Mutations in a nanobody designed against an EthD family reductase

The starting design was a nanobody (VHH) of 115 residues for which no reliable position on the target could be predicted. The target was an EthD family reductase from Lachnospiraceae, possibly a single domain of the protein.

Target sequence: MVKLTVMYPYQEDFTFDFDYYINHHIVIHKADPNVLGIIVEKGCNAFRGGGTPGLVCAAHFFYESIGTLNESRTPEKGARQLADIPNFTNITPIDQISEIEFLNLQET

Starting nanobody: EVQLVESGGGLVQAGESLRLSCAASGSLFNVLNMGWYRQPPGKQREGVAAIWDDGDAFYAESVKGRFAISKANAKNTVYLQMNSLRPEDTAVYYCKVFTLRGLYWGQGTQVTVSS

Predicted complex (target, then binder):
Amino acid sequence: MVKLTVMYPYQEDFTFDFDYYINHHIVIHKADPNVLGIIVEKGCNAFRGGGTPGLVCAAHFFYESIGTLNESRTPEKGARQLADIPNFTNITPIDQISEIEFLNLQET
Amino acid sequence: EVQLVESGGGLVQAGESLRLSCAASGSLFNVLNMGWYRQPPGKQREGVAAIWDDGDAFYAESVKGRFAISKANAKNTVYLQMNSLRPEDTAVYYCKVFTLRGLYWGQGTQVTVSS
């Protein structure tokens, strides 16, 4: 299992429209049969030091394998997603693909 | 601990309908997505339909307008209503549930559509 994480770092004077993000921006991922699950988180506070969170938003897209993730990537989808960013935020996102090394879940 | 059990498969003639059910034999918590996948004879497994925790439903192009996914949250059960069945819909159908605890697959149920 692999995960694509898209992160929106905190910056002063940020804007982020969560309703647009959830109901419009990520719809292409919700419609993708290779996407097993989605988590969208809103940053509340820093755990240490208090105050502002490190990330305004983080979205997690789960895939069965790197192969299924790569099947879902096309230049056209990438260009559409990049062009849509100004519709919900002034933040430049960062992303990474991770292997899931541990889930704290009971195995059957 | 948790097992998904599909039911409602069988042999039908083209143009007929079937309703698949998938129920958990244990407790499911924090369900994010439920769906149906199928493996046609000699082919790779493919997505059919999915329903998100907010009720948004999505379908493969080959089944749009013919199939309807639904869920019963109180019972952790997902359904697939399959109308206007075609021989091309012949496959083993699997349910999938994704939770904060992991991904769960059913054992599969056979659907056979004769011409």

Residues are numbered sequentially along each chain, without an antibody numbering scheme, and every mutation was made in the nanobody. All structures, gains, losses and ties described here were computed rather than measured. Each round began from the current lead, the best design up to that point.

Round 1. The Y104N mutation in CDR3 was predicted to be affinity-neutral, and the starting design remained the lead. Neither the tyrosine nor the smaller asparagine gave a dependable placement on the target, so there were no contacts to compare.

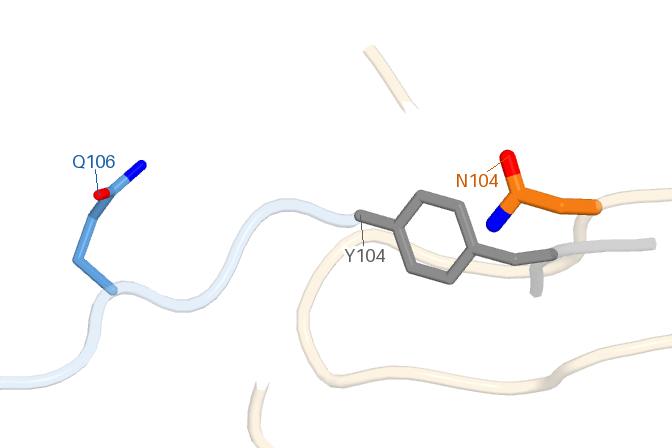
Y104N near target Q106, with the old side chain in gray, the new one in orange and target residues in blue. Only one of the repeated predictions is pictured each time, with dashes for its possible hydrogen bonds; only those that persist from model to model count as bonds in the text.

Round 2. Versus the current lead, the F58V variant was predicted to be the stronger binder, and it became the new lead. The nanobody now took up a defined position, with V58 of CDR2 resting against target A31 and P33. A compact nonpolar side chain probably fitted these small residues more easily than a phenyl ring did.

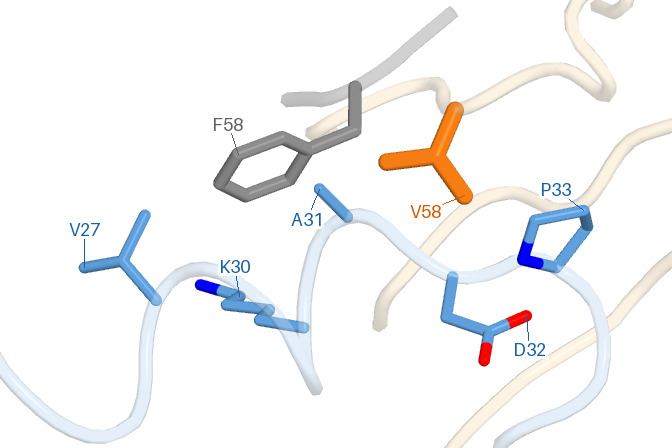
F58V with target V27, K30, A31, D32 and P33.

Round 3. With L103F in CDR3, binding was expected to fall sharply, and the mutation was dropped. The nanobody's L103 had lain against target L36 and E64, whereas the variant could not be placed reliably. Since both side chains are hydrophobic, the larger, flatter shape of phenylalanine was the likely difficulty.

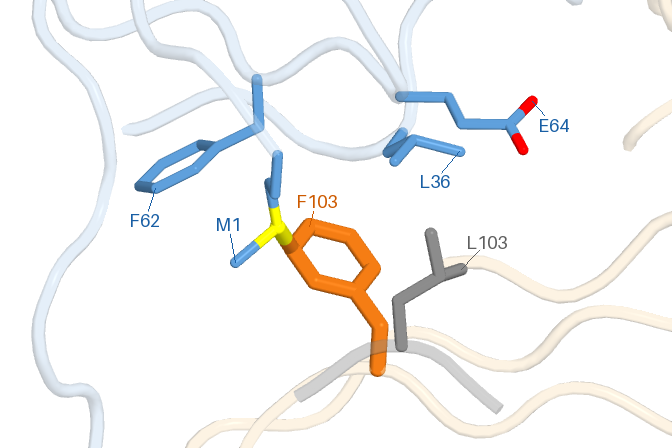
Nanobody L103F with target M1, L36, F62 and E64.

Round 4. The nanobody with A50S underperformed the current lead in the prediction and was set aside. Both residues at this CDR2 position only grazed target P33. Nanobody D56 gained contact with target K30, but nanobody N33 and L103 lost theirs with target L36 and E64, respectively. A hydroxyl may have been poorly suited to a spot beside the nonpolar proline ring.

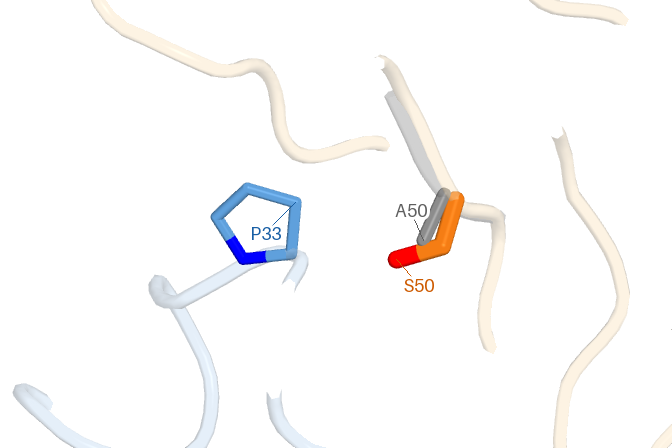
A50S with target P33.

Round 5. V58G was classed as neutral for predicted affinity, so valine stayed. Glycine kept only light contact with target K30, A31 and P33, and nanobody L103 lost contact with target E64. In exchange, nanobody A50 settled against target P33, D56 met target K30, and Y59 formed a backbone hydrogen bond with target A31. A closer approach by CDR2 apparently made up for the missing side chain.

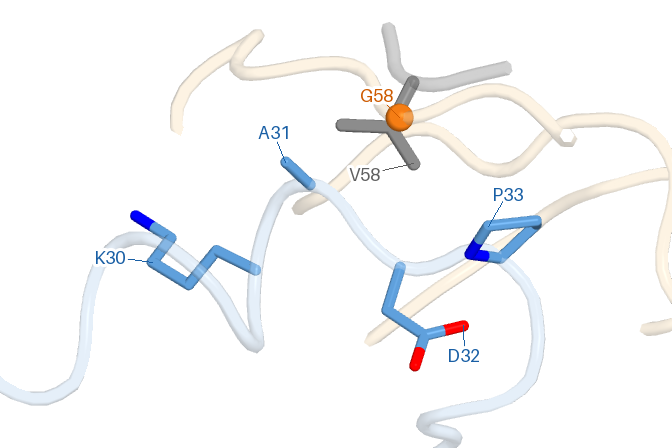
V58G with target K30, A31, D32 and P33.

Round 6. Against the current lead, T99S was predicted to be the weaker binder and was not kept. Threonine and serine at this CDR3 position both merely brushed target L103, so the contacts did not explain the decline.

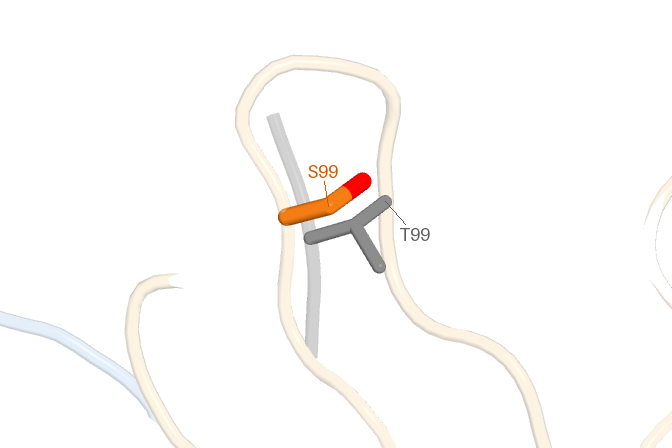
T99S, with no target residue close enough to be drawn.

Round 7. Once V58H was introduced, binding was expected to decrease greatly, and valine was again retained. Its fit against target A31 and P33 gave way to an uncertain placement of the whole nanobody. Phenylalanine and histidine had now both fared poorly where valine and glycine were accepted, suggesting too little room for a ring.

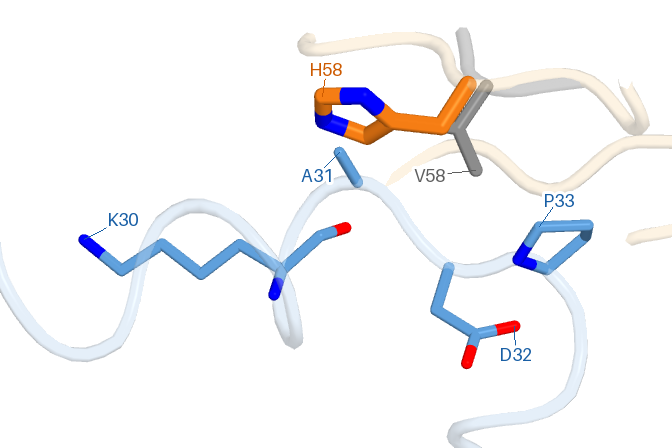
V58H with target K30, A31, D32 and P33.

Round 8. The N30F variant was predicted to bind less well than the current lead and was discarded. N30 in CDR1 had both touched target E107 and hydrogen-bonded to it. Phenylalanine preserved the contact but could not supply the bond, and a new contact between nanobody Y37 and target N34 evidently did not compensate.

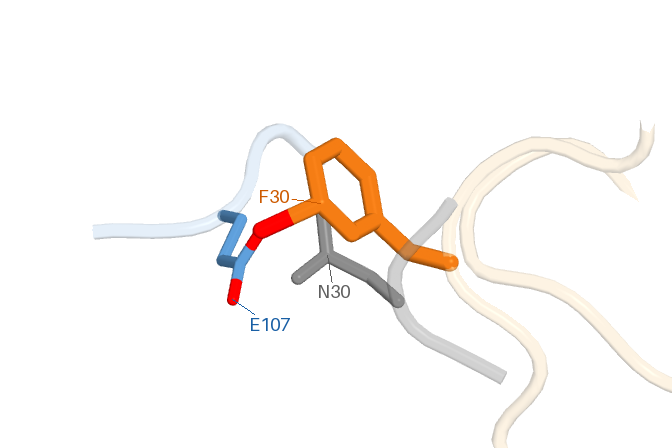
N30F with target E107.

Round 9. F98S was computed to be strongly affinity-reducing and was not adopted. F98 in CDR3 had covered a largely hydrophobic patch formed by target M1, L36, G37, F62 and L103. With serine, no convincing binding position remained, probably because a short polar side chain could not bury that surface.

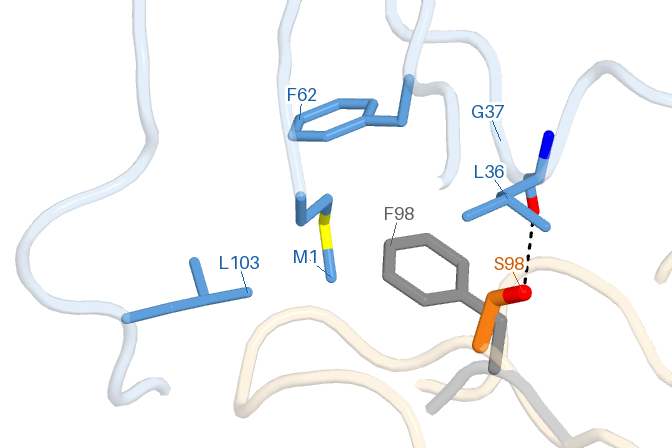
F98S with target M1, L36, G37, F62 and L103.

Round 10. The Y59R variant was predicted to be about as good a binder as the current lead, which stayed in place. Y59 in CDR2 had skimmed target A31 and P33, and arginine skimmed only P33. Nanobody F29 also lost its contact with target E107. Position 59 seemed too peripheral for its charge to matter much.

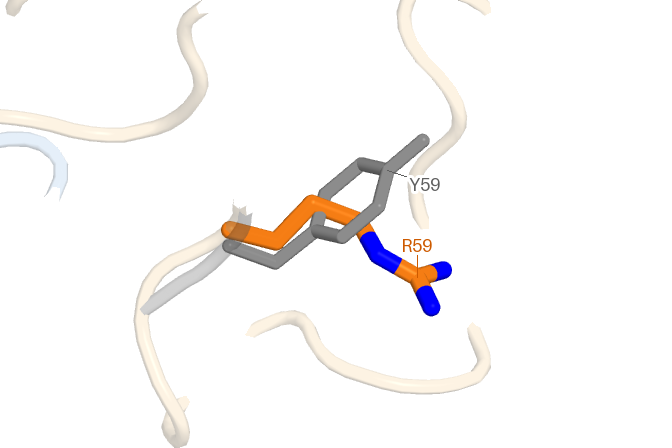
Y59R, with no target residue close enough to be drawn.

Round 11. With G102P, binding was expected to drop steeply, and glycine was kept. This CDR3 residue had made only glancing contact with target L103, yet the variant had no trustworthy placement. Proline restricts the backbone and lacks an amide hydrogen, so it may have disrupted a loop shape that glycine allowed.

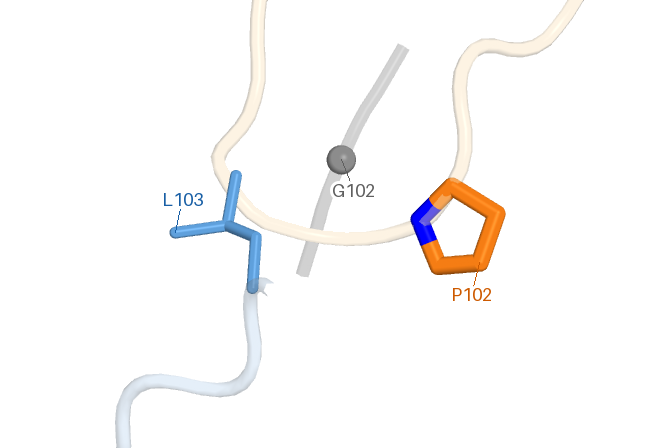
G102P near target L103, with the variant laid onto the earlier design's pose.

Round 12. The nanobody with D54Y fell far short of the current lead in predicted binding and was rejected. D54 in CDR2 had formed a salt bridge with target K30. Tyrosine removed the negative charge and added bulk, either of which could explain why the variant found no settled position.

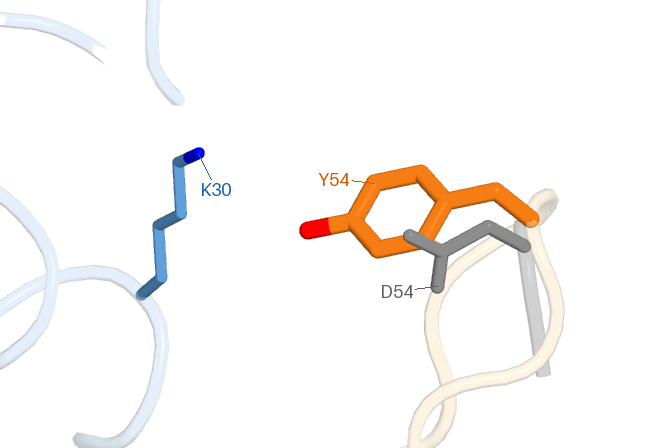
D54Y with target K30.

Round 13. The combination of N30T, D54P and Y59R was predicted to reduce affinity severely, and none was carried forward. It altered the residue that hydrogen-bonded to target E107, the one that paired with target K30 and a peripheral one, leaving the placement uncertain. Y59R alone had been neutral, which cast suspicion on the other two, but their effects could not be separated.

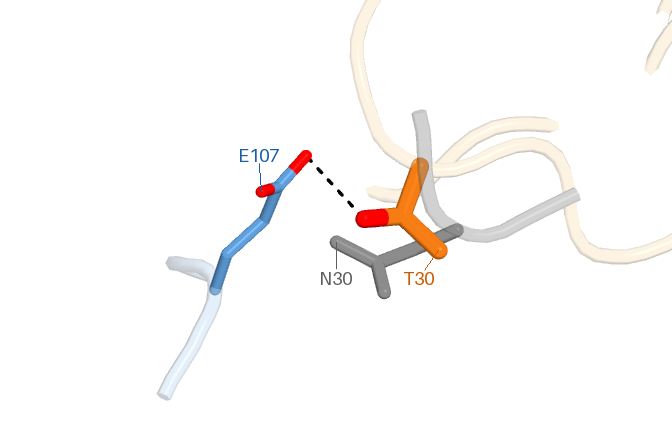
N30T with target E107.

Round 14. Versus the current lead, L100G was predicted to bind more strongly, and it joined F58V in a new lead. L100 in CDR3 had leaned against target L105 while forming a backbone hydrogen bond with it. Glycine gave up the side-chain contact but kept the bond. The backbone pairing therefore appeared to be what mattered, and a smaller, more flexible residue may have eased it.

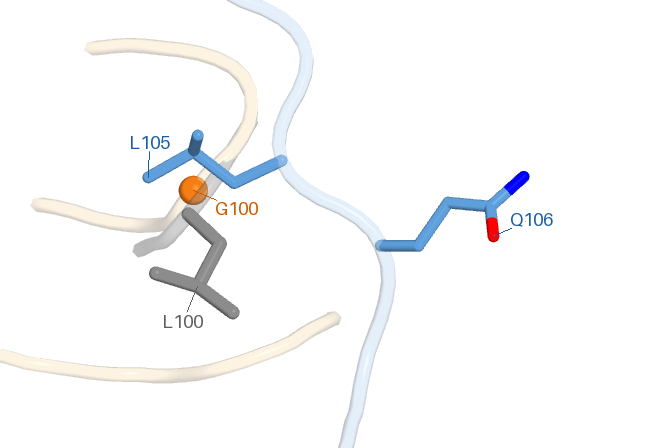
L100G with target L105 and Q106.

Round 15. When Y59R was added to this lead, binding was expected to stay about level, and tyrosine was retained. Both residues lightly touched target A31 and P33. Nanobody Y37 lost contact with target T68, and K96 lost a hydrogen bond to the backbone of target P33, at little apparent cost.

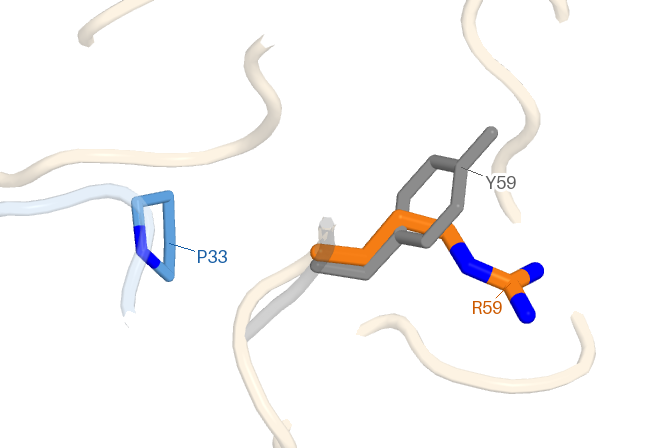
Y59R with target P33.

Round 16. The nanobody with F29L roughly matched the current lead in the prediction and did not replace it. F29 in CDR1 had rested against target E107, which leucine scarcely reached. The aromatic contact with this acidic residue thus seemed dispensable.

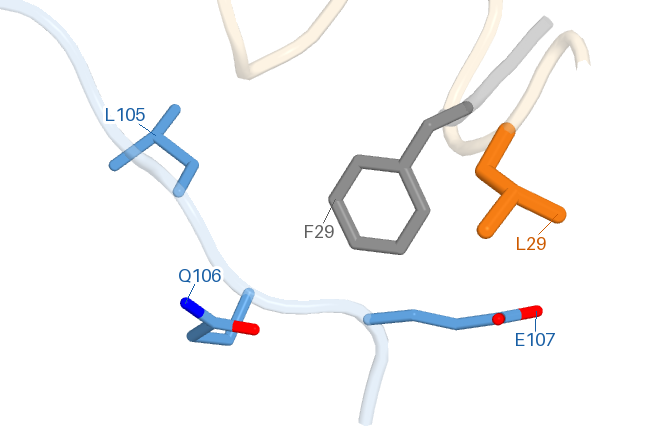
F29L with target L105, Q106 and E107.

Round 17. Together, F29S, L32I and F98M were predicted to enhance affinity, and all three entered the lead. S29 only brushed target E107, while I32 lightly touched target L36 and G37, where leucine had made no consistent contact. M98 kept target M1, L36 and F62 covered but gave up target G37 and L103.

New hydrogen bonds joined nanobody Q44 to the backbone of target G67, and the G100 backbone to that of target N104. Nanobody N33, Y37 and K96 lost interactions with target L36, T68 and P33, respectively. Flexible, hydrophobic methionine may have let the interface resettle, but no single mutation could be credited.

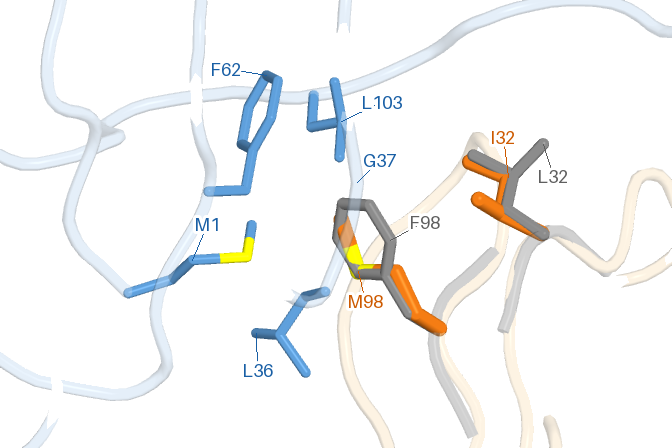
F98M and L32I with target M1, L36, G37, F62 and L103.

Round 18. Against the current lead, the variant with S29F, V58F and G100L was predicted to be a much weaker binder, and these reversions were discarded. F29 made no lasting contact, and F58 met target K30 and A31 but not P33. L100 regained its side-chain contact with target L105 and kept the backbone bond there, but lost the one to N104.

Nanobody N30 and Q44 lost hydrogen bonds to the backbones of target L105 and G67, and Y37 left target E64. Contacts gained by nanobody N33 with target L36 and by D56 with target K30 did not make up the difference. The result agreed with rounds 2 and 14, although the blame could not be apportioned.

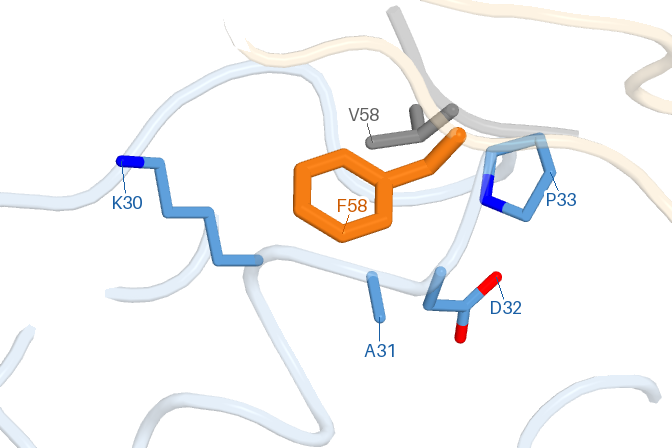
V58F with target K30, A31, D32 and P33.

The best design overall came from round 17 and carried F29S, L32I, F58V, F98M and L100G. It was predicted to bind far better than the starting nanobody, with moderate confidence in the modelled interface.

Final nanobody: EVQLVESGGGLVQAGESLRLSCAASGSLSNVINMGWYRQPPGKQREGVAAIWDDGDAVYAESVKGRFAISKANAKNTVYLQMNSLRPEDTAVYYCKVMTGRGLYWGQGTQVTVSS

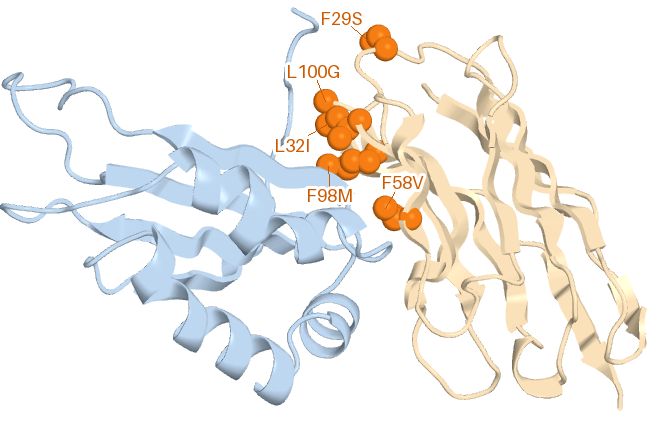
The final complex, with the target in pale blue, the nanobody in pale orange and side chains that differ from the start as orange spheres.

For this target, the predictions favored a sizeable hydrophobic residue at nanobody position 98, methionine or phenylalanine, over target M1, L36 and F62, together with leucine at 103 against target L36 and E64. Beside target A31 and P33, they favored alanine at 50 and a small residue, valine or glycine, at 58. Near the target's C-terminus, they preferred glycine at 100 for backbone pairing with N104 and L105, and asparagine at 30 as a hydrogen-bonding partner.

Aspartate at nanobody position 54 suited target K30, which also formed a salt bridge with D56 in the final model. Nanobody W52 lay across target K30 and V35 to G37, and framework residues Y37 and Q44 added hydrogen bonds, although D56 and these three were never varied. Positions 29 and 59 appeared tolerant. The predictions argued against rings at 30, 54, 58 and 103, proline at 102, and serine at 50, 98 or 99.